How does a small protein hold a surface that is crowded with negative charge and yet has greasy patches between the charges? That is the problem posed by this site on a bacterial anti-sigma factor antagonist, one of a family of proteins that help control which genes are switched on. A binder needs positive or hydrogen-bonding groups for the acids, nonpolar surface for the patches, and a shape that lets both work at once. Nobody has measured binding here: the structures and the outcomes alike are what a prediction model computes.

The target, which may be one domain of a longer protein, reads: MEITVKTVEHVTVFEIVGDIDGKTAPQVLENVKAEAPSGGKVLLDMSQVPYMSSAGLRVLLSIYRYVSGGHGSLVLTGLNEEIKDTMDMTGFLSQFTTCDTVAEGIQALSD

The binder is a nanobody, numbered straight along its chain, and it starts as: QVQLAESGGGLVQAGGSLRLSCAASGRTSSLSTMGWFRQAPGKERDFVAGIRLSGGSTYYADSVKGRFTITRDNYKNTLYLQMDSLKPEDTAVYYCKGSQRIRRIRRIESVWGQGTLVTVSS

Predicted structure:
Amino acid sequence: MEITVKTVEHVTVFEIVGDIDGKTAPQVLENVKAEAPSGGKVLLDMSQVPYMSSAGLRVLLSIYRYVSGGHGSLVLTGLNEEIKDTMDMTGFLSQFTTCDTVAEGIQALSD
Amino acid sequence: QVQLAESGGGLVQAGGSLRLSCAASGRTSSLSTMGWFRQAPGKERDFVAGIRLSGGSTYYADSVKGRFTITRDNYKNTLYLQMDSLKPEDTAVYYCKGSQRIRRIRRIESVWGQGTLVTVSS
Repeated sequence: MEITVKTVEHVTVFEIVGDIDGKTAPQVLENVKAEAPSGGKVLLDMSQVPYMSSAGLRVLLSIYRYVSGGHGSLVLTGLNEEIKDTMDMTGFLSQFTTCDTVAEGIQALSD
Repeated sequence: QVQLAESGGGLVQAGGSLRLSCAASGRTSSLSTMGWFRQAPGKERDFVAGIRLSGGSTYYADSVKGRFTITRDNYKNTLYLQMDSLKPEDTAVYYCKGSQRIRRIRRIESVWGQGTLVTVSS
């Protein structure tokens, strides 16, 4: 798994490449903790994530709680249909703000 | 429009088995996923098991993995939950959920059944 971090219009963007599972998901959480400002706007670009396990989903919920607990905002972008189905069937999709593209995600965080 | 109707709930002793059914009717071709949730008294509604209708991938909550089996009969548009090795902690109202993709507005919307009560006595 590779993670690229950049700032776009006051949003900390995490570009994730590879699967999110029990082995890789902690790396995403660690990067968010290290790079996102307290109270900041966080975007996870998942357009290059082909698969997410149930363990990966639980860590994604931990990221949501961490960002929200710091009074920040989180958006997910680029989810494929399999990942959306997994999040939806488990009841977790409604807990996240999701957009199709990074540009749409940045706009959602600017509102 | 999709309607879901659960059946098969009842009273069973710990260690016993039950099979729940969820009959889907109406415009079922729009369903993308189906699954089971449960709600114990005073608690939130929790995920139990789900199936992705394209490809048939199944997912289970950790608390039921190895004991419960979700299956679907495509011809009858019926979802099943086989519950084995039941524990008192499994006592809840069980709900069938279906998810529909609405392609025109790119949304996923849920439809729920009315629920069926499962009571597991010690």

What does the starting design offer? The target presents mainly helical residues: the acids E81, E82, D85 and D88, with K84, T86, M89, T90 and L93 among them, and D100 on a nearby loop. In the binder's CDR1, T33 packs on D85 and M89. In CDR2, R52 pairs with D85 and Y59 packs on T86 and M89. In CDR3, K97 and S99 hold D88, R101 pairs with E81 and D85, R106 pairs with D100, and I108 packs on D88. Framework residues F37 and F47 cover the M89–G91 stretch. This design is the first baseline.

Step 1: S32Y, R52W and Y59F

What if CDR1 gains an aromatic ring at S32Y while CDR2 takes R52W and Y59F? The trio is predicted to bind far worse, so the baseline stands. S32 only grazes D85, but R52 packs on E82 and D85 and pairs with D85, and Y59 packs on T86 and M89. The model no longer places the binder with confidence, so no new contacts can be read. Losing R52's positive charge beside two acids may contribute, though the three changes can't be separated.

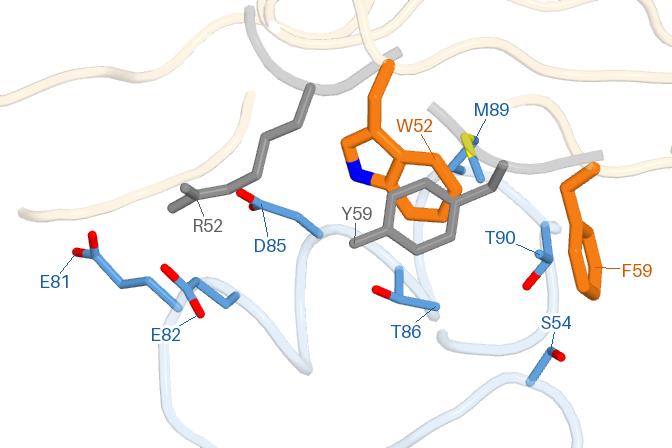
Close-up of R52W and Y59F, with the old side chains in gray, the new ones in orange and target residues such as E82, D85, T86 and M89 in blue. Throughout, dashed lines are the polar contacts of just the one model drawn; the text follows the consensus of the predictions, so the two can differ.

Step 2: S57R

Can a new positive charge in CDR2 help, through S57R alone? It is predicted to be harmless, with binding about the same, and the baseline is kept. S57 has no steady partner on the target, whereas R57 forms a salt bridge with E82. The pairing of opposite charges makes sense, but an exposed salt bridge may add little overall.

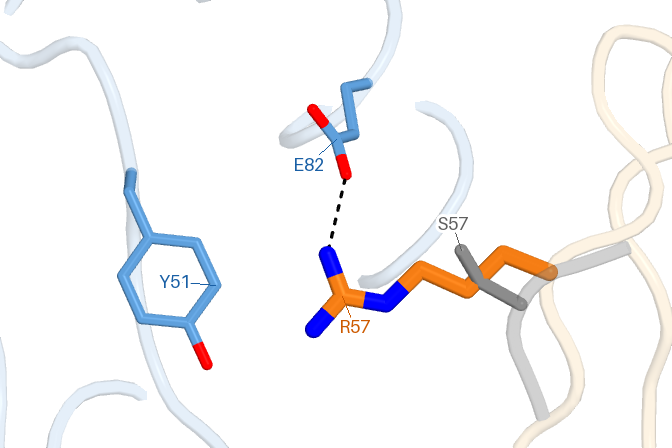
Close-up of S57R beside target residues Y51 and E82.

Step 3: S110Y

Is there room for a large ring near the end of CDR3, as S110Y requires? This change is expected to make a much weaker binder, and the baseline doesn't move. S110 is small and lies only lightly against D88. With tyrosine there, the model finds no placement it trusts. Bulk is the likeliest trouble, since the change adds a great deal of it to a spot occupied by a small side chain.

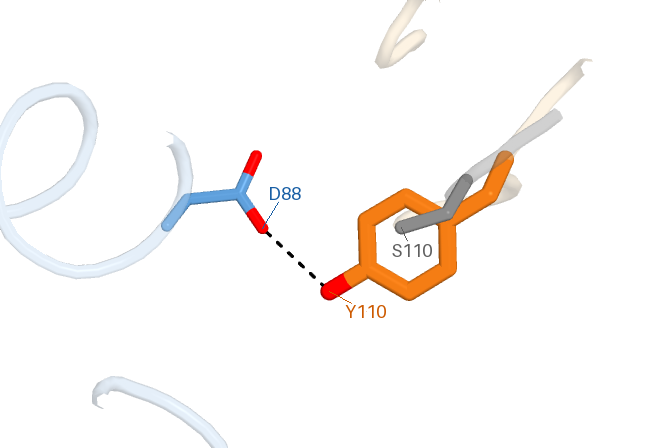
Close-up of S110Y beside target residue D88.

Step 4: S32P, R101L and I108M

What happens when S32P in CDR1 joins R101L and I108M in CDR3? The result is a far poorer predicted binder, and the baseline remains. Before the changes, S32 brushes D85, R101 pairs with both E81 and D85, and I108 packs on D88. Afterwards the predicted pose is too uncertain to interpret. Leucine can't replace arginine's charge between two acids, which is a plausible part of the loss, but the step doesn't isolate it.

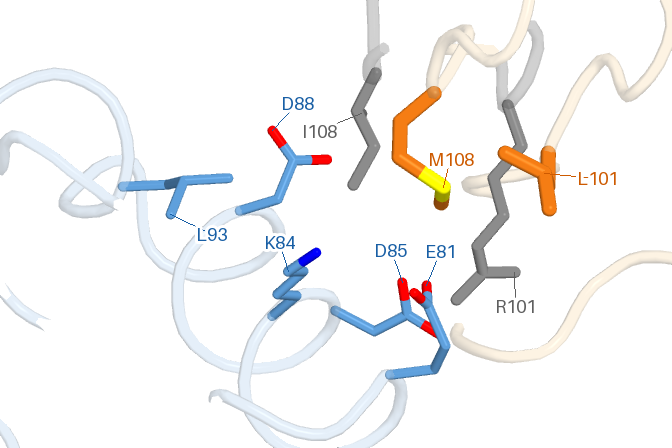
Close-up of R101L and I108M, with target residues E81, K84, D85, D88 and L93.

Step 5: R106N

Does the arginine facing D100 need its charge, or will the shorter, neutral side chain of R106N do? The change is predicted to bind better, and N106 is carried forward in a new baseline. R106 makes a salt bridge with D100; N106 instead hydrogen-bonds to D100 and packs on it. Nearby, I108 now also packs on K84. A compact polar group seems able to satisfy this acid without a full charge, perhaps while letting the loop sit closer.

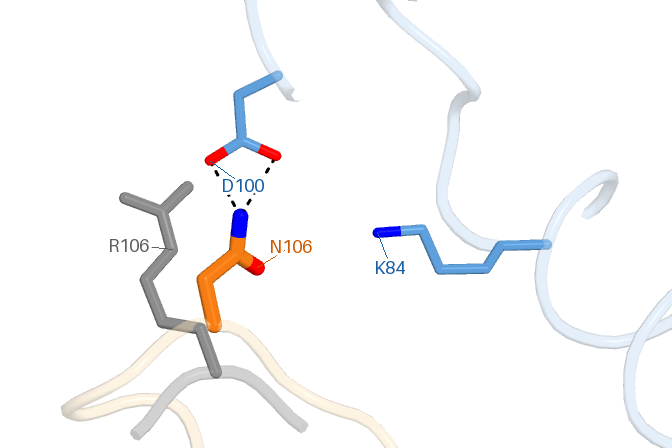
Close-up of R106N, with target residues K84 and D100.

Step 6: S57R

Does S57R behave differently now that N106 is in place? Again there is next to no predicted effect on binding, so the baseline keeps S57. R57 once more forms a salt bridge with E82, and Y59 gains a hydrogen bond to T86. Even with both additions the prediction hardly shifts, which suggests that this charge pair is compatible with the site but not decisive by itself.

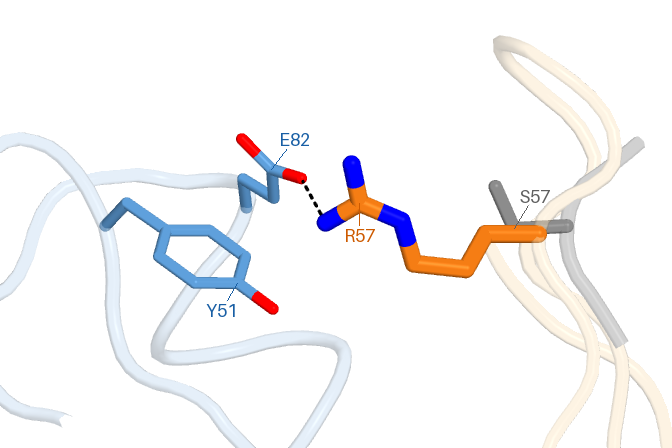
Close-up of S57R on the N106 design, with target residues Y51 and E82.

Step 7: T33V, I51R and R103M

What do T33V, I51R and R103M do as a group? Together they are predicted to be strongly harmful, and the baseline is unchanged. V33 keeps T33's packing on D85 and M89, and R51 touches M89 as lightly as I51 does. The clear difference is at position 103, where arginine's salt bridge with E81 disappears and methionine finds no steady partner. R101 also stops packing on E81, and I108 leaves D88. The lost charge pair is a reasonable suspect, not a proven one.

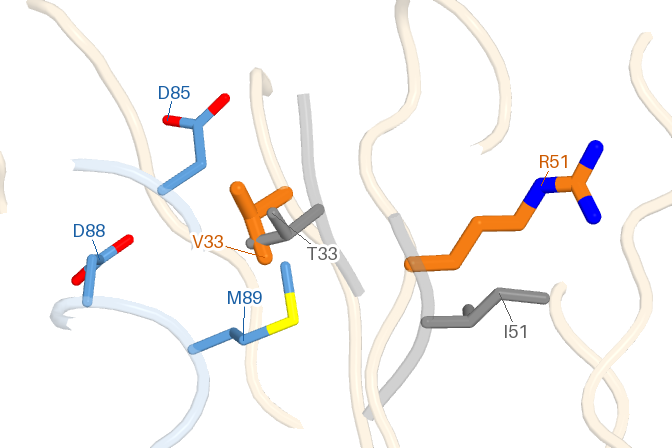
Close-up of T33V and I51R, with target residues D85, D88 and M89.

Step 8: S32R

If the target is so acidic, does one more arginine, S32R, strengthen the grip? No: it is expected to be a weaker binder, and the baseline stays put. R32 does win salt bridges with E81 and D85, where S32 merely grazes D85, and F37 picks up packing on T90. But R101 loses its salt bridge with D85 and its packing on E81, while R103 loses its salt bridge with E81. The arginines appear to compete for the same acids.

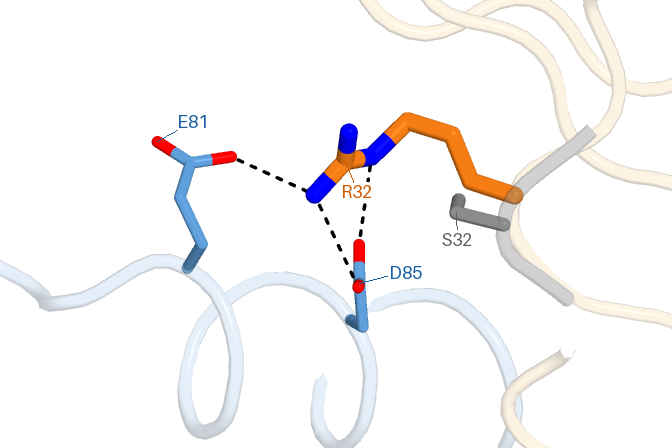
Close-up of S32R beside target residues E81 and D85.

Step 9: R52G

How much does the side chain at position 52 matter, if R52G removes it altogether? The design is predicted to bind far more weakly, and R52 remains in the baseline. That arginine packs on E82 and M89 and pairs with D85. Glycine has no side chain with which to do either, and the model loses confidence in the pose. The simplest inference is that this central CDR2 position needs a side chain that fills space against the helix.

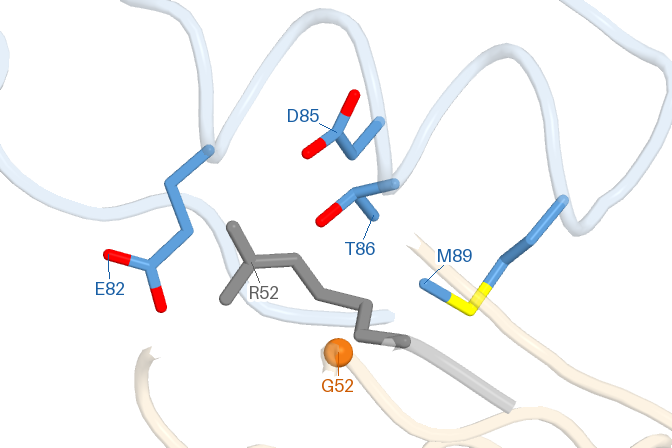
Close-up of R52G, with target residues E82, D85, T86 and M89.

Step 10: T33H, Q100R and N106P

Can T33H, Q100R and N106P improve the fit together? They make a poorer predicted binder, so none is adopted. H33 keeps the packing on D85 and M89 and adds packing and a hydrogen bond to D88; R52 also gains hydrogen bonds to T86 and to the backbone of E82. R100, like Q100, has no steady partner. On the other side, P106 still packs on D100 but has no side-chain group to hydrogen-bond with it, and R103 loses its salt bridge with E81. Those losses may outweigh the gains.

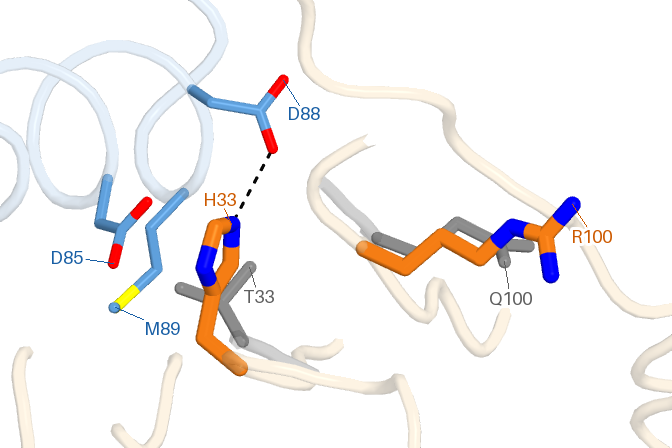
Close-up of T33H and Q100R, with target residues D85, D88 and M89.

Step 11: T33Y and Y59M

What if the aromatic ring moves, in effect, from CDR2 to CDR1, through T33Y and Y59M? The pair is predicted to be far worse for binding, and the baseline holds. T33 packs on D85 and M89, and Y59 packs on M89. Neither replacement can be assigned reliable contacts, because the pose itself is uncertain. Tyrosine's extra size at position 33 may be hard to accommodate, but the step can't separate that from the loss of Y59.

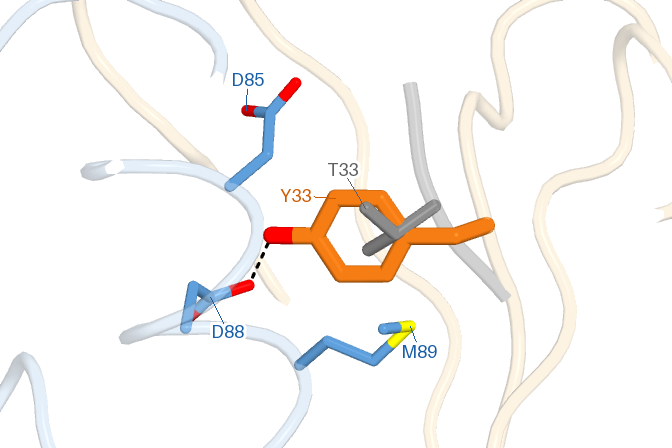
Close-up of T33Y, with target residues D85, D88 and M89.

Step 12: R103K and N106S

Will smaller relatives serve in CDR3, with R103K keeping the charge and N106S keeping some polarity? Here the prediction is weaker binding, and both original residues stay. R103 pairs with E81, but K103 reaches no steady partner. N106 hydrogen-bonds to D100 and packs on it, while S106 does neither. R101's salt bridge with E81 goes too. Similar chemistry seems not to be enough when the shorter side chains no longer meet their acids.

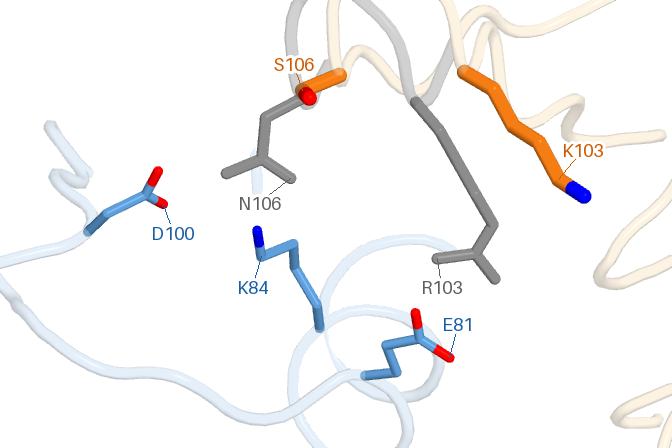
Close-up of R103K and N106S, with target residues E81, K84 and D100.

Step 13: K97L

Can K97 at the start of CDR3 give up its charge, as K97L asks? The change is predicted to be severely harmful, and the lysine is retained. K97 forms a salt bridge with D88 and a hydrogen bond to that residue's backbone. Leucine can make neither, and the model has no confident placement for the variant. A nonpolar side chain facing an acid is a likely reason.

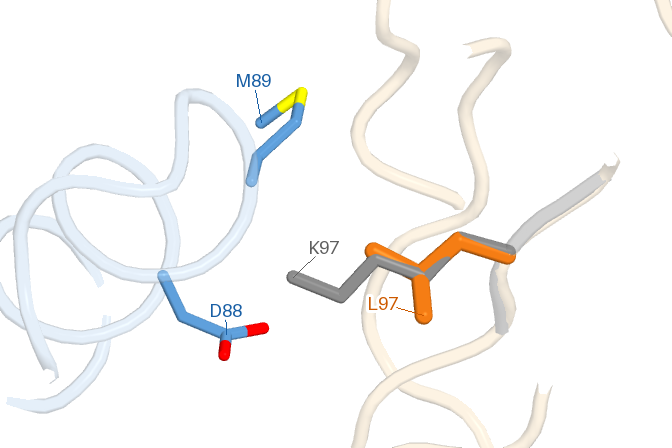
Close-up of K97L, the variant laid onto the earlier design's pose, with target residues D88 and M89.

Step 14: N106K and I108Y

What do N106K and I108Y achieve side by side in CDR3? They are predicted to bind better, and the baseline now carries K106 and Y108. K106 swaps N106's hydrogen bond and packing for a salt bridge with D100. Y108 reaches much further than I108, packing on K84, D85, D88 and L93 and hydrogen-bonding to D85 and its backbone. F37 gains packing on T90 and Y59 a hydrogen bond to T86, although K97 gives up its salt bridge with D88. Tyrosine's mix of ring and hydroxyl suits this mixed surface, but credit is still shared between the two changes.

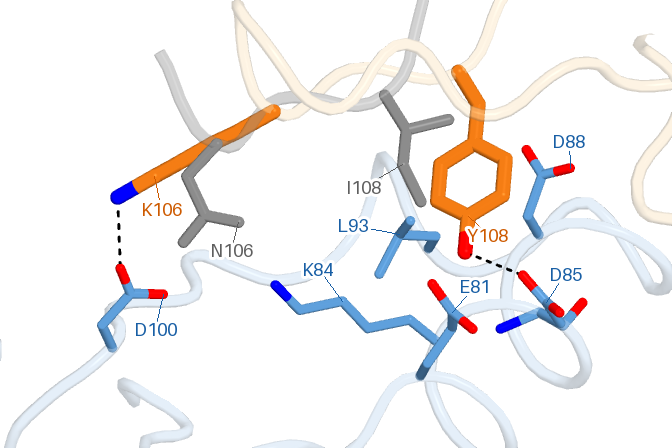
Close-up of N106K and I108Y, with target residues E81, K84, D85, D88, L93 and D100.

Step 15: R52L, S57R and T58I

Can CDR2 shift its charge along the loop, with R52L, S57R and T58I introduced together? The trio is a better predicted binder, and all three changes enter the baseline. L52 loses R52's salt bridge with D85 but packs on E82, D85 and M89. R57 pairs with E82 and packs on Y51, where S57 barely reaches E82. I58, like T58, has no steady target contact. One reading is that leucine suits the greasy side of M89 while R57 supplies charge nearby; which change matters most remains open.

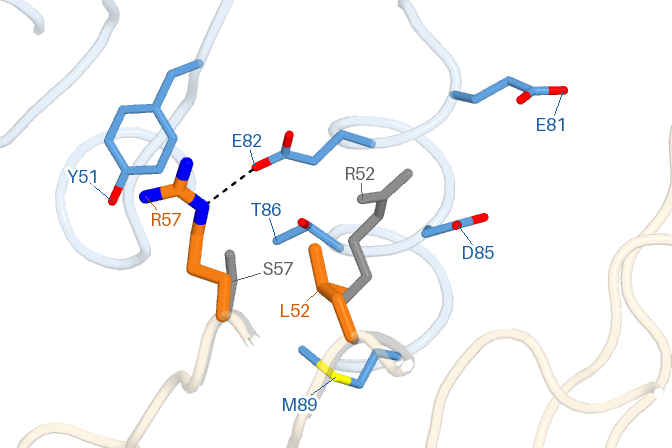
Close-up of R52L and S57R, with target residues Y51, E81, E82, D85, T86 and M89.

Step 16: Y108I

How much depends on the tyrosine, if Y108I alone restores isoleucine? The variant is predicted to bind worse, and Y108 stays. I108 still packs on K84 and D88, but the packing on D85 and L93 goes, as do both hydrogen bonds to D85. K97 regains its salt bridge with D88, and R101 adds a hydrogen bond to the backbone of E81, apparently without making up the difference. This single change does isolate a predicted benefit of tyrosine over isoleucine.

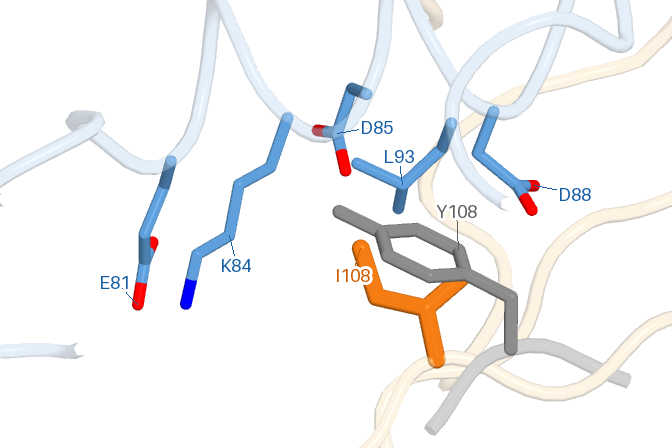
Close-up of Y108I, with target residues E81, K84, D85, D88 and L93.

Step 17: T33V and Y108I

Does a more nonpolar CDR1 rescue that isoleucine, when T33V accompanies Y108I? The pair is still expected to be a weaker binder than the baseline, which is unchanged. V33 packs on D85 and M89 just as T33 does. I108 again loses the hydrogen bonds to D85 and the packing on D85 and L93. K97 recovers its salt bridge with D88, while Y59 stops packing on S53. The loss fits the missing tyrosine; valine brings no visible new contact.

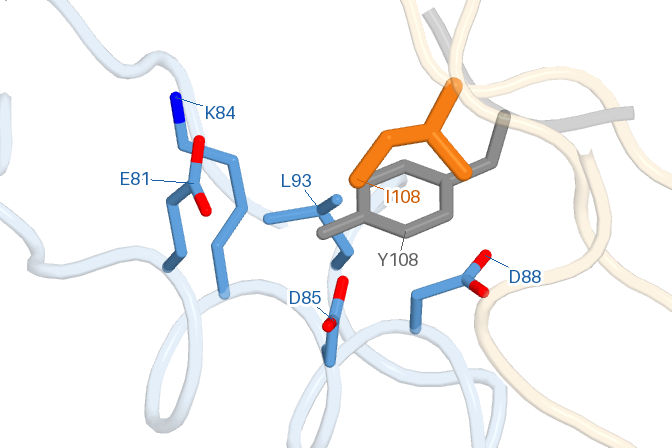
Close-up of Y108I in the design that also carries T33V, with target residues E81, K84, D85, D88 and L93.

Step 18: S54R and Y108I

Could extra charge in CDR2 compensate instead, with S54R added to Y108I? This too is predicted to bind more weakly, and the baseline stands. R54 finds no steady partner, just like S54. I108 shows the same reduced contacts as before. K97 again pairs with D88, but R101 exchanges its salt bridge with E81 for a hydrogen bond to that residue's backbone. A positive charge that meets no acid probably has little to offer.

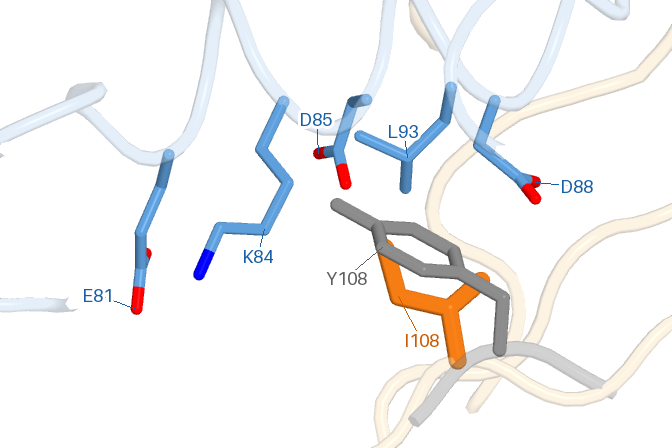
Close-up of Y108I in the design that also carries S54R, with target residues E81, K84, D85, D88 and L93.

Step 19: Y59I

Does position 59 need its aromatic ring, or will the smaller nonpolar side chain of Y59I suffice? Predicted binding is about the same, and the baseline keeps Y59. The tyrosine packs on S53, S54, T86 and M89 and hydrogen-bonds to the backbone of M52. I59 holds only T86 and M89, yet R57 takes up a hydrogen bond to the backbone of M52. That replacement, with the retained nonpolar contact, may explain why so little changes.

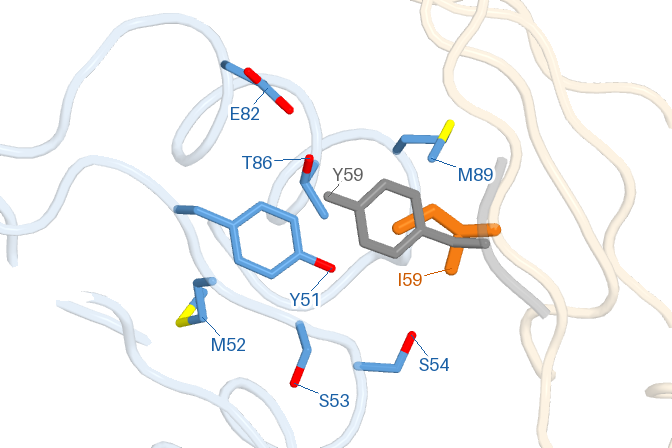
Close-up of Y59I, with target residues Y51, M52, S53, S54, E82, T86 and M89.

The design that remains

Which design comes out best overall? It is the baseline set at step 15, carrying R52L, S57R, T58I, R106K and I108Y relative to the start. It is predicted to bind far better than the starting design, although the model is only moderately confident in its interface.

The best design reads: QVQLAESGGGLVQAGGSLRLSCAASGRTSSLSTMGWFRQAPGKERDFVAGILLSGGRIYYADSVKGRFTITRDNYKNTLYLQMDSLKPEDTAVYYCKGSQRIRRIKRYESVWGQGTLVTVSS

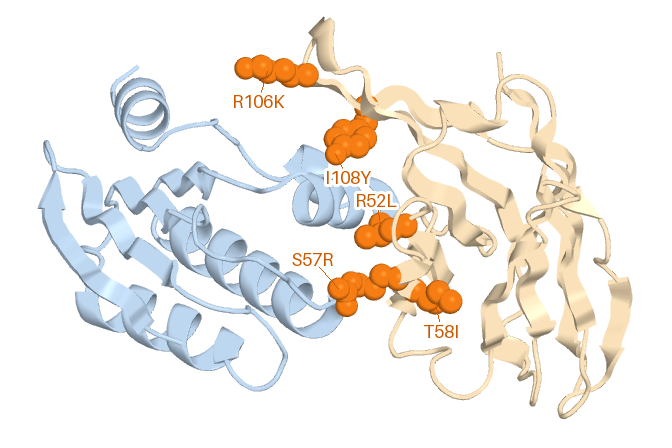
The whole final complex, with the target in pale blue, the binder in pale orange and the side chains that differ from the start shown as orange spheres.

What this target wants from a binder

Where does the interface get its hold? The predictions favor a CDR3 that meets the acids with well-placed polar and positive groups. K97 is the clearest case: leucine there is predicted to be very costly. R101 and R103 serve E81 and D85, and every step that replaces either one fares worse, though always alongside other changes. S99 hydrogen-bonds to D88 but is never tested.

What belongs at positions 106 and 108? Near D100, asparagine is predicted to beat arginine, and lysine works in company with Y108; proline and serine appear only in losing combinations. At 108, tyrosine is favored over isoleucine, with a ring for packing and a hydroxyl for hydrogen bonds around D85.

What should CDR2 and CDR1 provide? Position 52 needs a real side chain: glycine fails, while leucine succeeds alongside R57 and I58. R57 pairs with E82 but is neutral when added alone, at least in the two earlier designs. Position 59 accepts tyrosine or isoleucine against T86 and M89. T33 is best left small, since no replacement there appears in a better design, though none is tested alone.

What is best avoided? The predictions speak against bulk at S110, and against adding arginine at S32, where it draws on acids already in use. More charge isn't automatically better on this acidic surface; it has to find an acid of its own without disturbing the contacts already made.